# Designing a nanobody against NusB

The target is the transcription antitermination protein NusB, from the PVC group of bacteria.

Target sequence: MALNPHKMREIVFHLLYSSDFTQSGQEDSFSVLMQLHQVTKKNLYTAEAQAQEIRTQLPKIDQMISETAKEYEFDRIPRVERNLLRLGVFEIYFSTLPPKVAISEAVRLARKFASSESANFINAILDALYKNKLEGVQ

Starting nanobody, numbered sequentially along the chain: EVQLVESGGGVVQPGGSLRLSCVASRITVSSVSMAWYRQTPGNQRDWLATITASGMIEYADSVKGRFTVSRDNAKNTVYLQMNSLRPEDTALYYCRDGKYDYWGQGTLVTVSS

Co-folded model of the target and the binder:
């Protein structure tokens, strides 16, 4: 059964958020995630592959966030917001997903896992990055 | 030089089905994000679906449930299965790669009684 994109993206976010998801504990974490999200092992491997793609781009992604959010120290951005920004930037710049879909999804997750204030912050940063991409395409 | 070649377009009655193919050269479809778009005369290209390198798939609301994206890595091909076709699906259909932003030449789909 194909997993809907909203849930896949949520799992990708959780994988990015987990700093301990690295080595010998991966199989145990997958068992917990499979039960919690009612998803297959194949779905989790797909989500992990996406998370790895994002991780390979993190130096560039983090630089883009830092340049856009100049009034903030990158390391002081809370962990939830930071990883939602990473996911959103990847989807805007490194995927064929429409930026408006990427922004809408990041904002939805921010409201679910953080706050309306976090969602407003993420919306502002991603919207600024979207405008830069739009100008570069044109 | 990346090349994307769409095929499978044609004339079909409302309610019918078509399967479009996008064959890629000089790029591996499983290593990049690939997307389907369509365009009607006088309008901008509309995004329809994305399949990421990792295999995550997303659809535009207008085609969700009727269109399915898939790929065959051995043939370096991305497919768009279109079911329950409507006259408003009449358009030129394109595929696009997300790394180099190449487009195919398009394949025409006409849905008419």
């Amino acid at each position: 059964m194909a997993l809907n994109p909203h849930k896949m993206r949520e799992i990708v976010f959780h994988l990015l958020y987990s700093s301990d998801f690295t080595q010998s504990g991966q199989e145990d974490s997958f068992s917990v995630l499979m039960q919690l999200h009612q998803v297959t092992k194949k779905n989790l491997y797909t989500a992990e592959a996406q998370a790895q793609e994002i991780r390979t781009q993190l130096p560039k992604i983090d630089q883009m966030i830092s340049e856009t959010a100049k009034e903030y120290e990158f390391d002081r951005i809370p962990r939830v917001e930071r990883n939602l920004l990473r996911l959103g930037v990847f989807e805007i710049y490194f995927s064929t997903l429409p930026p408006k879909v990427a922004i809408s999804e990041a904002v939805r997750l921010a409201r679910k896992f953080a706050s309306s204030e976090s969602a407003n912050f993420i919306n502002a940063i991603l919207d600024a990055l979207y405008k830069n991409k739009l100008e570069g395409v044109q | 030089e990346v090349q994307l070649v769409e095929s499978g377009g044609g004339v079909v009655q409302p309610g019918g089905s078509l399967r479009l193919s996008c064959v890629a050269s000089r790029i591996t479809v499983s290593s990049v994000s690939m997307a389907w778009y369509r365009q009607t005369p006088g309008n901008q290209r509309d995004w329809l679906a994305t399949i990421t390198a990792s295999g995550m798939i997303e659809y535009a609301d207008s085609v969700k449930g009727r269109f399915t994206v898939s790929r065959d890595n051995a043939k370096n091909t991305v497919y768009l299965q279109m079911n329950s076709l409507r006259p408003e699906d009449t358009a030129l259909y394109y595929c696009r790669d997300g790394k180099y932003d190449y487009w195919g030449q398009g394949t025409l789909v006409t849905v008419s009684s």

Every structure and binding effect here is a computed prediction, and none comes from an experiment.

## T50P

Problem: Our reference, the best design so far, is the starting nanobody. Does T50P do anything to its binding?

Solution: Yes, it greatly weakens predicted binding. Binder T50, in CDR2, packs against target loop residue T96 and hydrogen bonds to its side chain and backbone. The mutant cannot be placed reliably on the target. Proline has no hydroxyl and constrains the backbone, and either could explain this. We keep the reference.

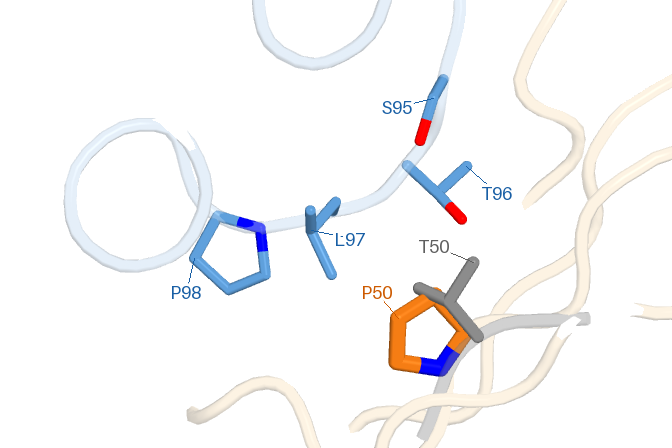
T50P overlaid on the reference pose near target S95, T96 and L97, with the old side chain gray, the new one orange and target residues blue. Only one of the repeated predictions is pictured each time, with dashes for its possible hydrogen bonds; the text goes by what most predictions agree on, which may be fewer bonds.

## E58D

Problem: If the reference acquires E58D, which way does binding move?

Solution: Far downward, the prediction says. Binder E58, in CDR2, forms a salt bridge with target R9 and lies against target P5 and L97. Aspartate keeps the charge but is one carbon shorter. No dependable complex emerges, which suggests that reach matters here.

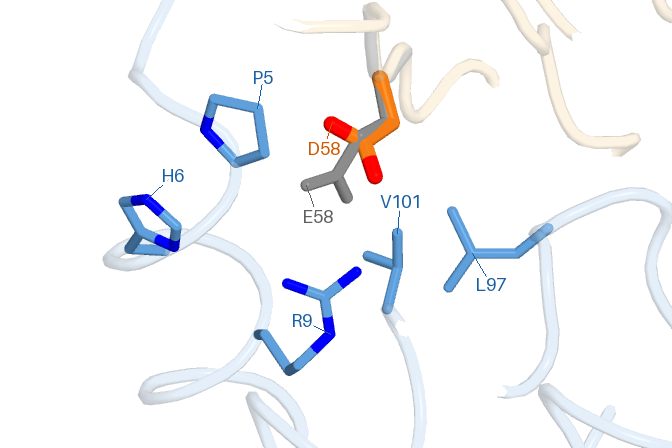
E58D overlaid on the reference pose beside target P5, R9 and L97.

## S33N

Problem: Up, down or flat: binding after S33N?

Solution: Sharply down, as modelled. Binder S33, in CDR1, nestles against target S95 and T96, hydrogen bonding to the side chain and backbone of the latter. The mutant's position is uncertain. Asparagine can also hydrogen bond, but its larger amide may not fit so close to the loop.

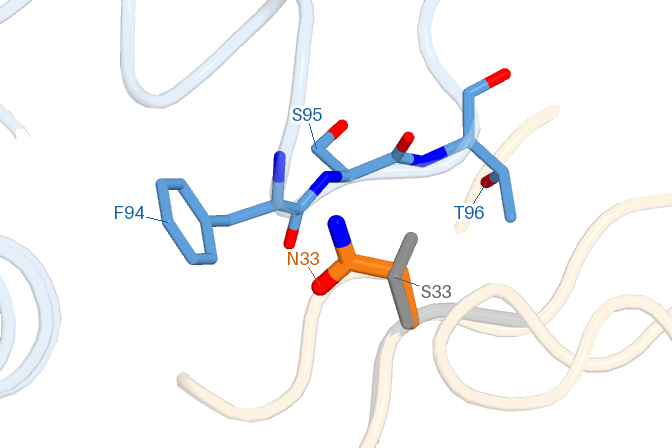
S33N overlaid on the reference pose beside target F94, S95 and T96.

## I57V + R96H

Problem: Evaluate the effect of I57V + R96H on affinity.

Solution: Predicted affinity falls steeply. Binder I57, in CDR2, only grazes target P5, while binder R96, in CDR3, sits near the similarly positive target K133. Histidine might be expected to ease that repulsion, yet the mutant has no convincing binding mode. The contacts do not explain this, and we cannot separate the two mutations.

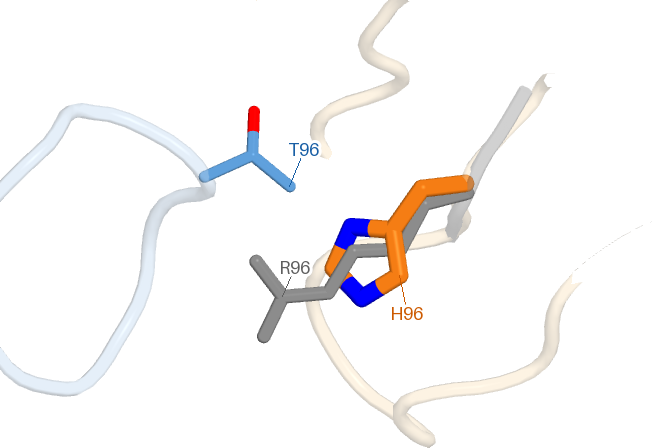
R96H overlaid on the reference pose near target T96.

## S33T + M34P

Problem: Does S33T + M34P change binding at all?

Solution: Yes, computed binding is much weaker, and the mutant has no settled position on NusB. Threonine keeps the hydroxyl that binder S33 offers to target T96, but adds a methyl group. Binder M34, next along CDR1, hardly meets that target residue, though proline there could distort the backbone. Either mutation might be responsible.

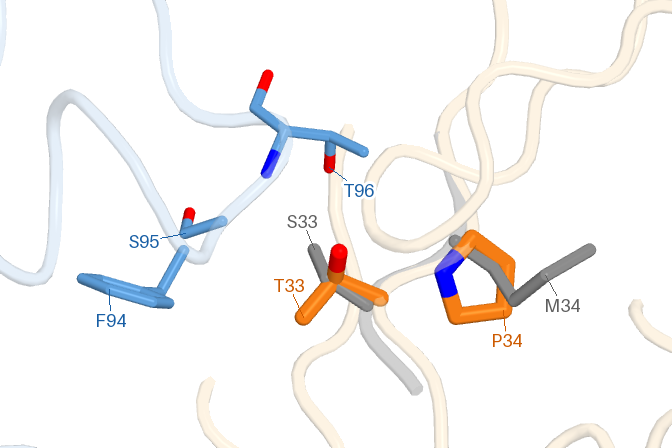
S33T + M34P overlaid on the reference pose beside target F94, S95 and T96.

## M34P

Problem: Suppose the reference acquires only M34P. Where does binding go?

Solution: A long way down, most likely, again with no trustworthy predicted complex. Binder M34 has little contact with target T96 to lose, so the likelier cause is structural: proline removes a backbone NH and restricts the shape of CDR1. Since M34P suffices for a large loss, the previous mutant says little about S33T.

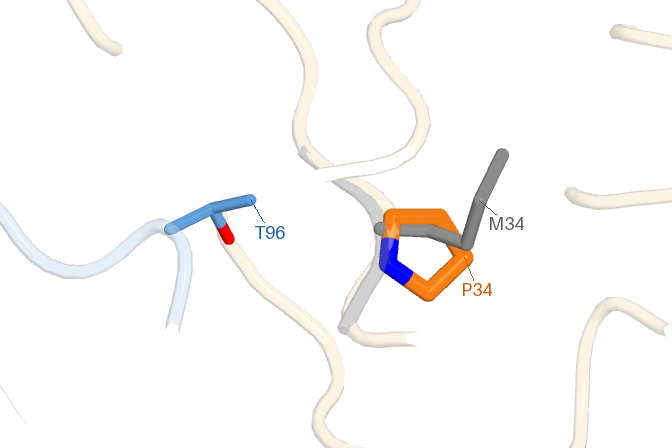
M34P overlaid on the reference pose near target T96.

## T50L

Problem: Is binding up, down or flat after T50L?

Solution: Far down, by prediction, and the mutant's placement is unreliable. Leucine is easier on the backbone than proline, but it is bulkier than binder T50 and cannot replace its hydrogen bonds to target T96. Both replacements lack a hydroxyl, which suggests that this site favors a compact polar side chain.

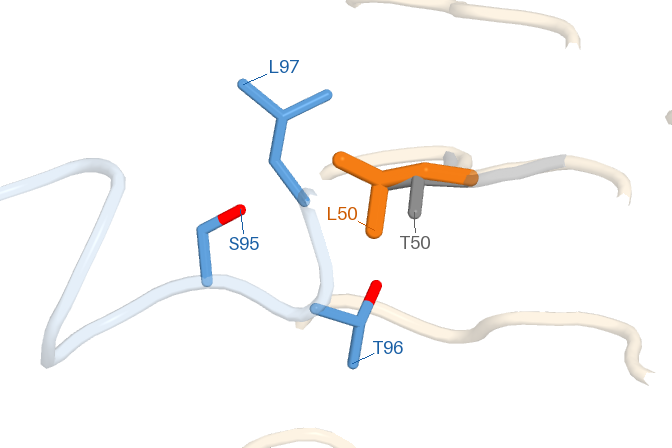
T50L overlaid on the reference pose beside target S95, T96 and L97.

## S54L

Problem: What does S54L do to affinity for the target?

Solution: Modelled affinity decreases greatly. Binder S54, in CDR2, rests on A49 and Q50 of a target helix and hydrogen bonds to the glutamine. Leucine removes the hydroxyl and adds bulk, and no clear pose results. This mutant alone cannot tell us which change matters.

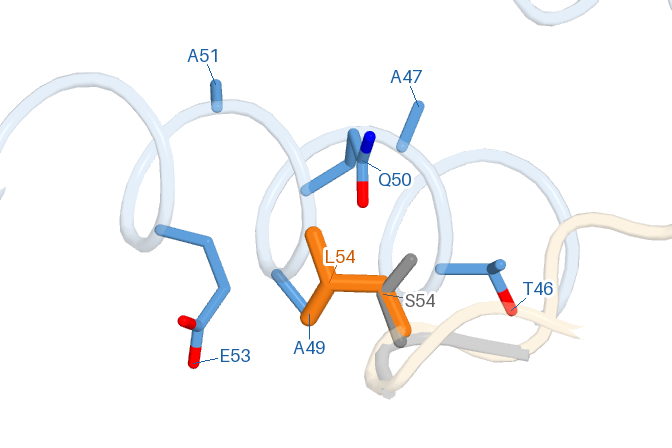
S54L overlaid on the reference pose beside target T46, A49, Q50 and E53.

## S54A

Problem: Does S54A do anything to binding?

Solution: Yes, it strengthens predicted binding. Binder A54 still packs on target A49 and Q50. The serine's hydrogen bond is gone, but binder T52 now hydrogen bonds to target Q50 and packs against it. The hydroxyl at 54 is therefore dispensable, and leucine's trouble was probably its size. This mutant becomes the reference.

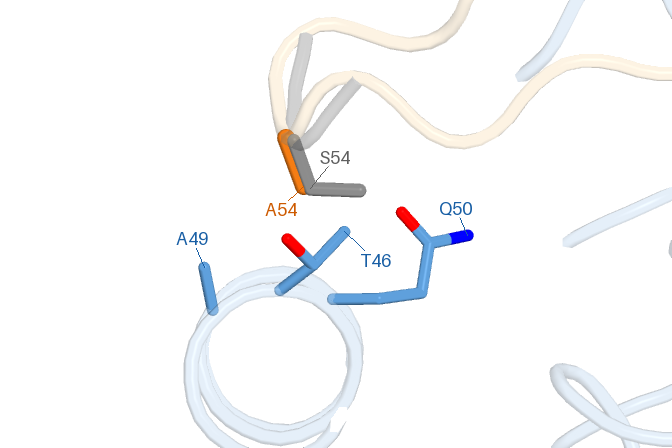
S54A beside target T46, A49 and Q50.

## T50Q + A53D

Problem: If the reference, now carrying S54A, gains T50Q + A53D, which way does binding move?

Solution: Steeply downward, we predict, with no credible arrangement of the complex. Glutamine is polar, but may be too long to reproduce the hydrogen bonds from binder T50 to target T96. Binder A53, in CDR2, just brushes target E53, so aspartate could bring two negative charges together. Neither explanation is tested separately.

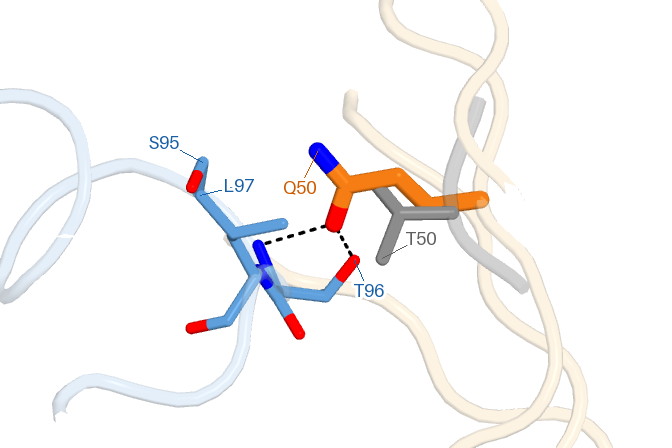
T50Q beside target S95, T96 and L97.

## T50S + R96T

Problem: Up, down or flat: binding after T50S + R96T?

Solution: Heavily down in the prediction, which leaves the pose in doubt. Serine keeps the hydroxyl of binder T50 but drops a methyl group that may help it sit against target T96. Binder R96 only skims that same target residue, and threonine removes its length and charge. With both changed, we cannot conclude that serine alone is unsuitable.

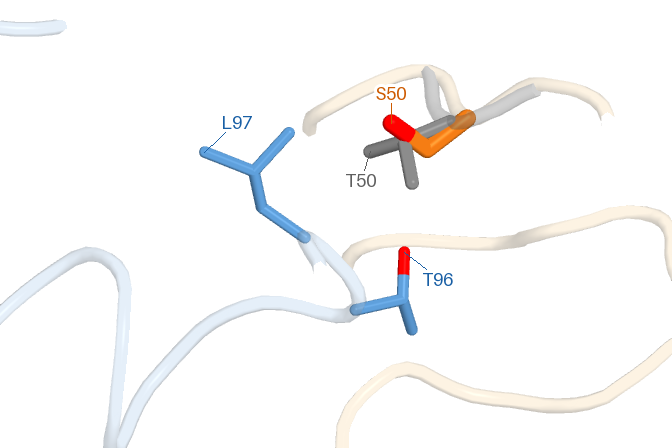
T50S overlaid on the reference pose beside target T96 and L97.

## R96K + G98M

Problem: Evaluate how R96K + G98M affects affinity.

Solution: Computed affinity drops greatly, and the mutant cannot be positioned with confidence. Binder R96 and G98, both in CDR3, make only glancing contact with target T96. Lysine preserves the positive charge, while methionine puts a long side chain where there was none. Crowding or an altered CDR3 shape is possible, but such light contacts do not settle the cause.

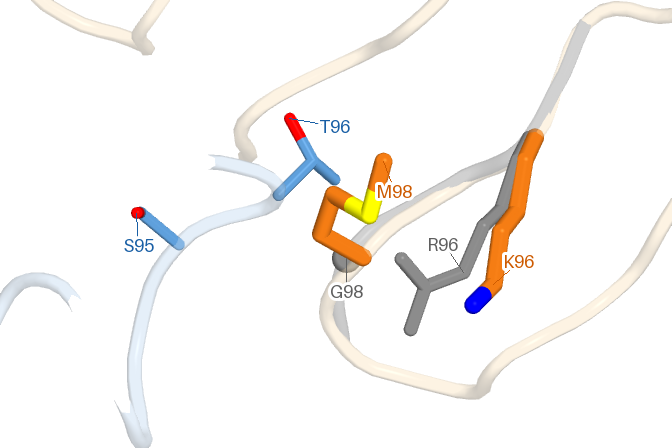
R96K + G98M overlaid on the reference pose near target S95 and T96.

## A54R + R96Y

Problem: Does A54R + R96Y affect binding at all?

Solution: Yes, it is expected to weaken binding severely, and no reliable complex appears. Binder A54 lies against target A49 and Q50, where arginine, like leucine earlier, may be too large. Tyrosine also replaces binder R96 at the fringe of target T96. Every mutant at binder position 96 has fared badly, but each carries a second mutation, so the arginine's importance remains unknown.

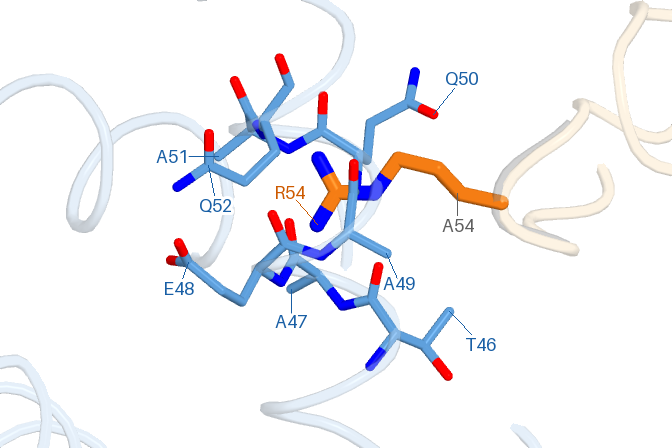
A54R overlaid on the reference pose beside target T46, A49 and Q50.

## M56S

Problem: Imagine the reference with M56S. In which direction does binding move?

Solution: Far downward, according to the model. Binder M56, in CDR2, packs against target M8, V12, T46 and Q50, all in helices. A long, flexible, nonpolar side chain suits that partly hydrophobic patch. Serine probably leaves it unfilled, and the mutant finds no well-defined pose.

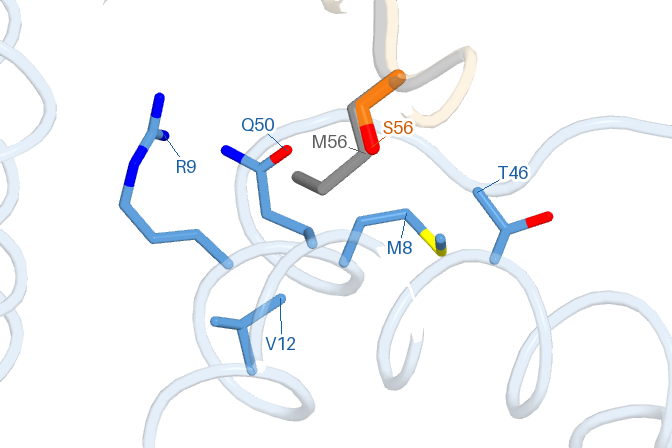
M56S overlaid on the reference pose among target M8, V12, T46 and Q50.

## A35S

Problem: After A35S, is binding up, down or flat?

Solution: Predicted binding is sharply down, and the mutant's placement is doubtful. The methyl group of binder A35, in CDR1, sits against target T96. Serine adds just a hydroxyl, so we infer that this spot has little room to spare, or poorly accommodates a polar side chain.

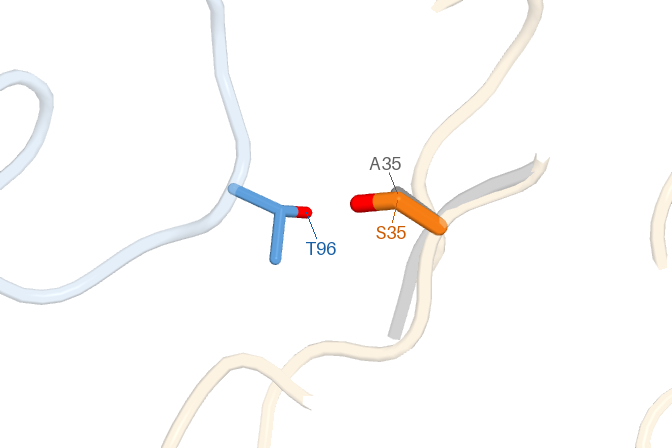
A35S overlaid on the reference pose beside target T96.

## S33L

Problem: Assess the effect of S33L on affinity.

Solution: Modelled affinity decreases a great deal, with no believable pose. Leucine cannot supply the side-chain hydrogen bonding of binder S33 to target T96, and it needs more space beside target S95. Polar asparagine also fared badly here, so excess size is the simplest shared explanation.

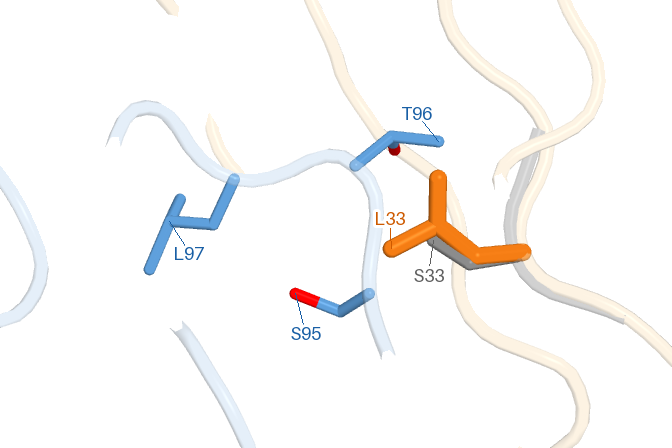
S33L overlaid on the reference pose beside target S95, T96 and L97.

## A35G + I57K

Problem: Does A35G + I57K do anything to binding?

Solution: Yes, predicted binding strengthens. Where binder A35 packed on target T96, G35 now hydrogen bonds to it through the backbone. Binder K57, like the isoleucine before it, only grazes target P5.

The contacts around target T96 rearrange. Binder framework residue Y37 gains a hydrogen bond to its backbone, and binder R96 packs against it. Binder S33 and T50 stop packing on it, and T50 gives up its bond to the target backbone. Farther away, binder A53 settles against target E53.

Removing the methyl group may let the target loop sit differently, which would fit the poor result with the larger serine. Neither mutation is tested alone, however, so the credit belongs to the pair. Both join S54A in the new reference.

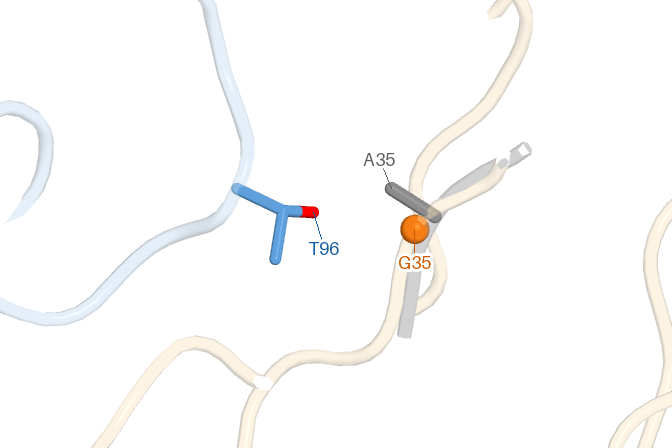
A35G beside target T96.

## T52S + E58F

Problem: If this reference acquires T52S + E58F, which way does binding move?

Solution: Well downward, the prediction says, although we do have a pose to inspect. In CDR2, binder S52 keeps the hydrogen bond to target Q50 but loses the threonine's packing. Binder F58 still lies against target P5 and L97, but cannot form the salt bridge with target R9. Binder T50 regains its bond to the backbone of target T96, evidently without making up the difference. Together with E58D, this suggests that position 58 needs both charge and reach, though T52S may share the blame. We keep the reference.

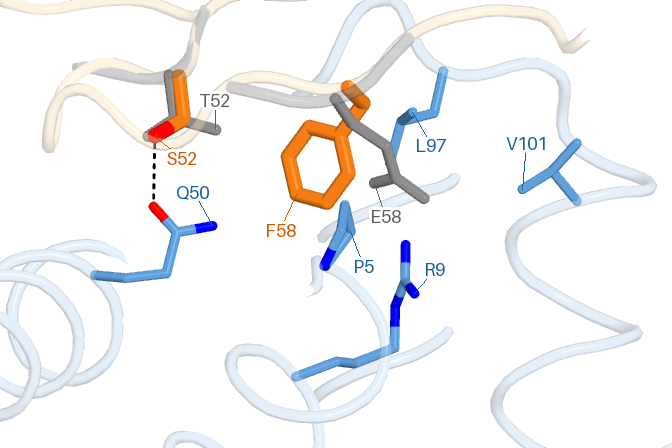
T52S + E58F beside target P5, R9, Q50 and L97.

## The final design

The best design overall carries A35G + S54A + I57K. Its predicted binding is far better than that of the starting nanobody, and its interface is modelled with moderate confidence.

Final sequence: EVQLVESGGGVVQPGGSLRLSCVASRITVSSVSMGWYRQTPGNQRDWLATITAAGMKEYADSVKGRFTVSRDNAKNTVYLQMNSLRPEDTALYYCRDGKYDYWGQGTLVTVSS

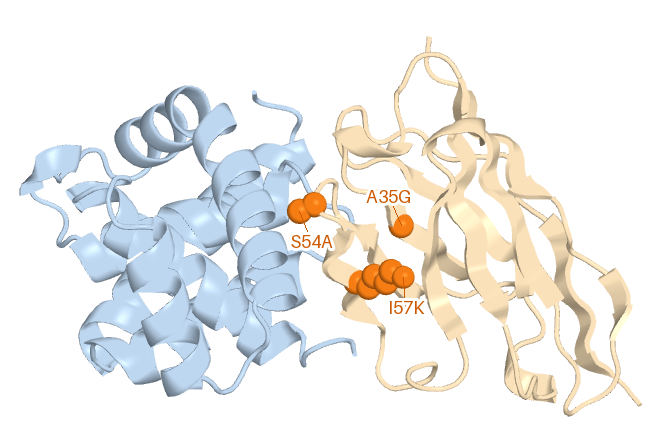
The whole final complex, with the target pale blue, the binder pale orange and the side chains that differ from the start as orange spheres.

## What does NusB want from a binder?

The predictions favor small residues and hydrogen bonds around target loop residue T96. The binder reaches it with the hydroxyls of S33, T50 and Y37 and the backbone of M34 and G35. Binder framework residue W47 covers the neighboring target L97 and P98 with its large aromatic ring.

On the target helices, they favor a long hydrophobic side chain at binder 56, against target M8 and V12, and a glutamate at binder 58, reaching target R9. Target Q50 is well served by binder T52, which both packs and hydrogen bonds, alongside a small alanine at binder 54. In the final model, binder D101 also forms a salt bridge with target K133, though no mutant tests it.

The predictions disfavor added bulk at binder 33, 35, 50 and 54, proline at 34 or 50, and shorter side chains at 56 or 58. The preferences for G35, K57, T52 and R96 are less certain, because they rest on paired mutations. Even conservative changes such as E58D and A35S bring large predicted losses, so matching a side chain's length and shape appears to matter as much as matching its chemistry.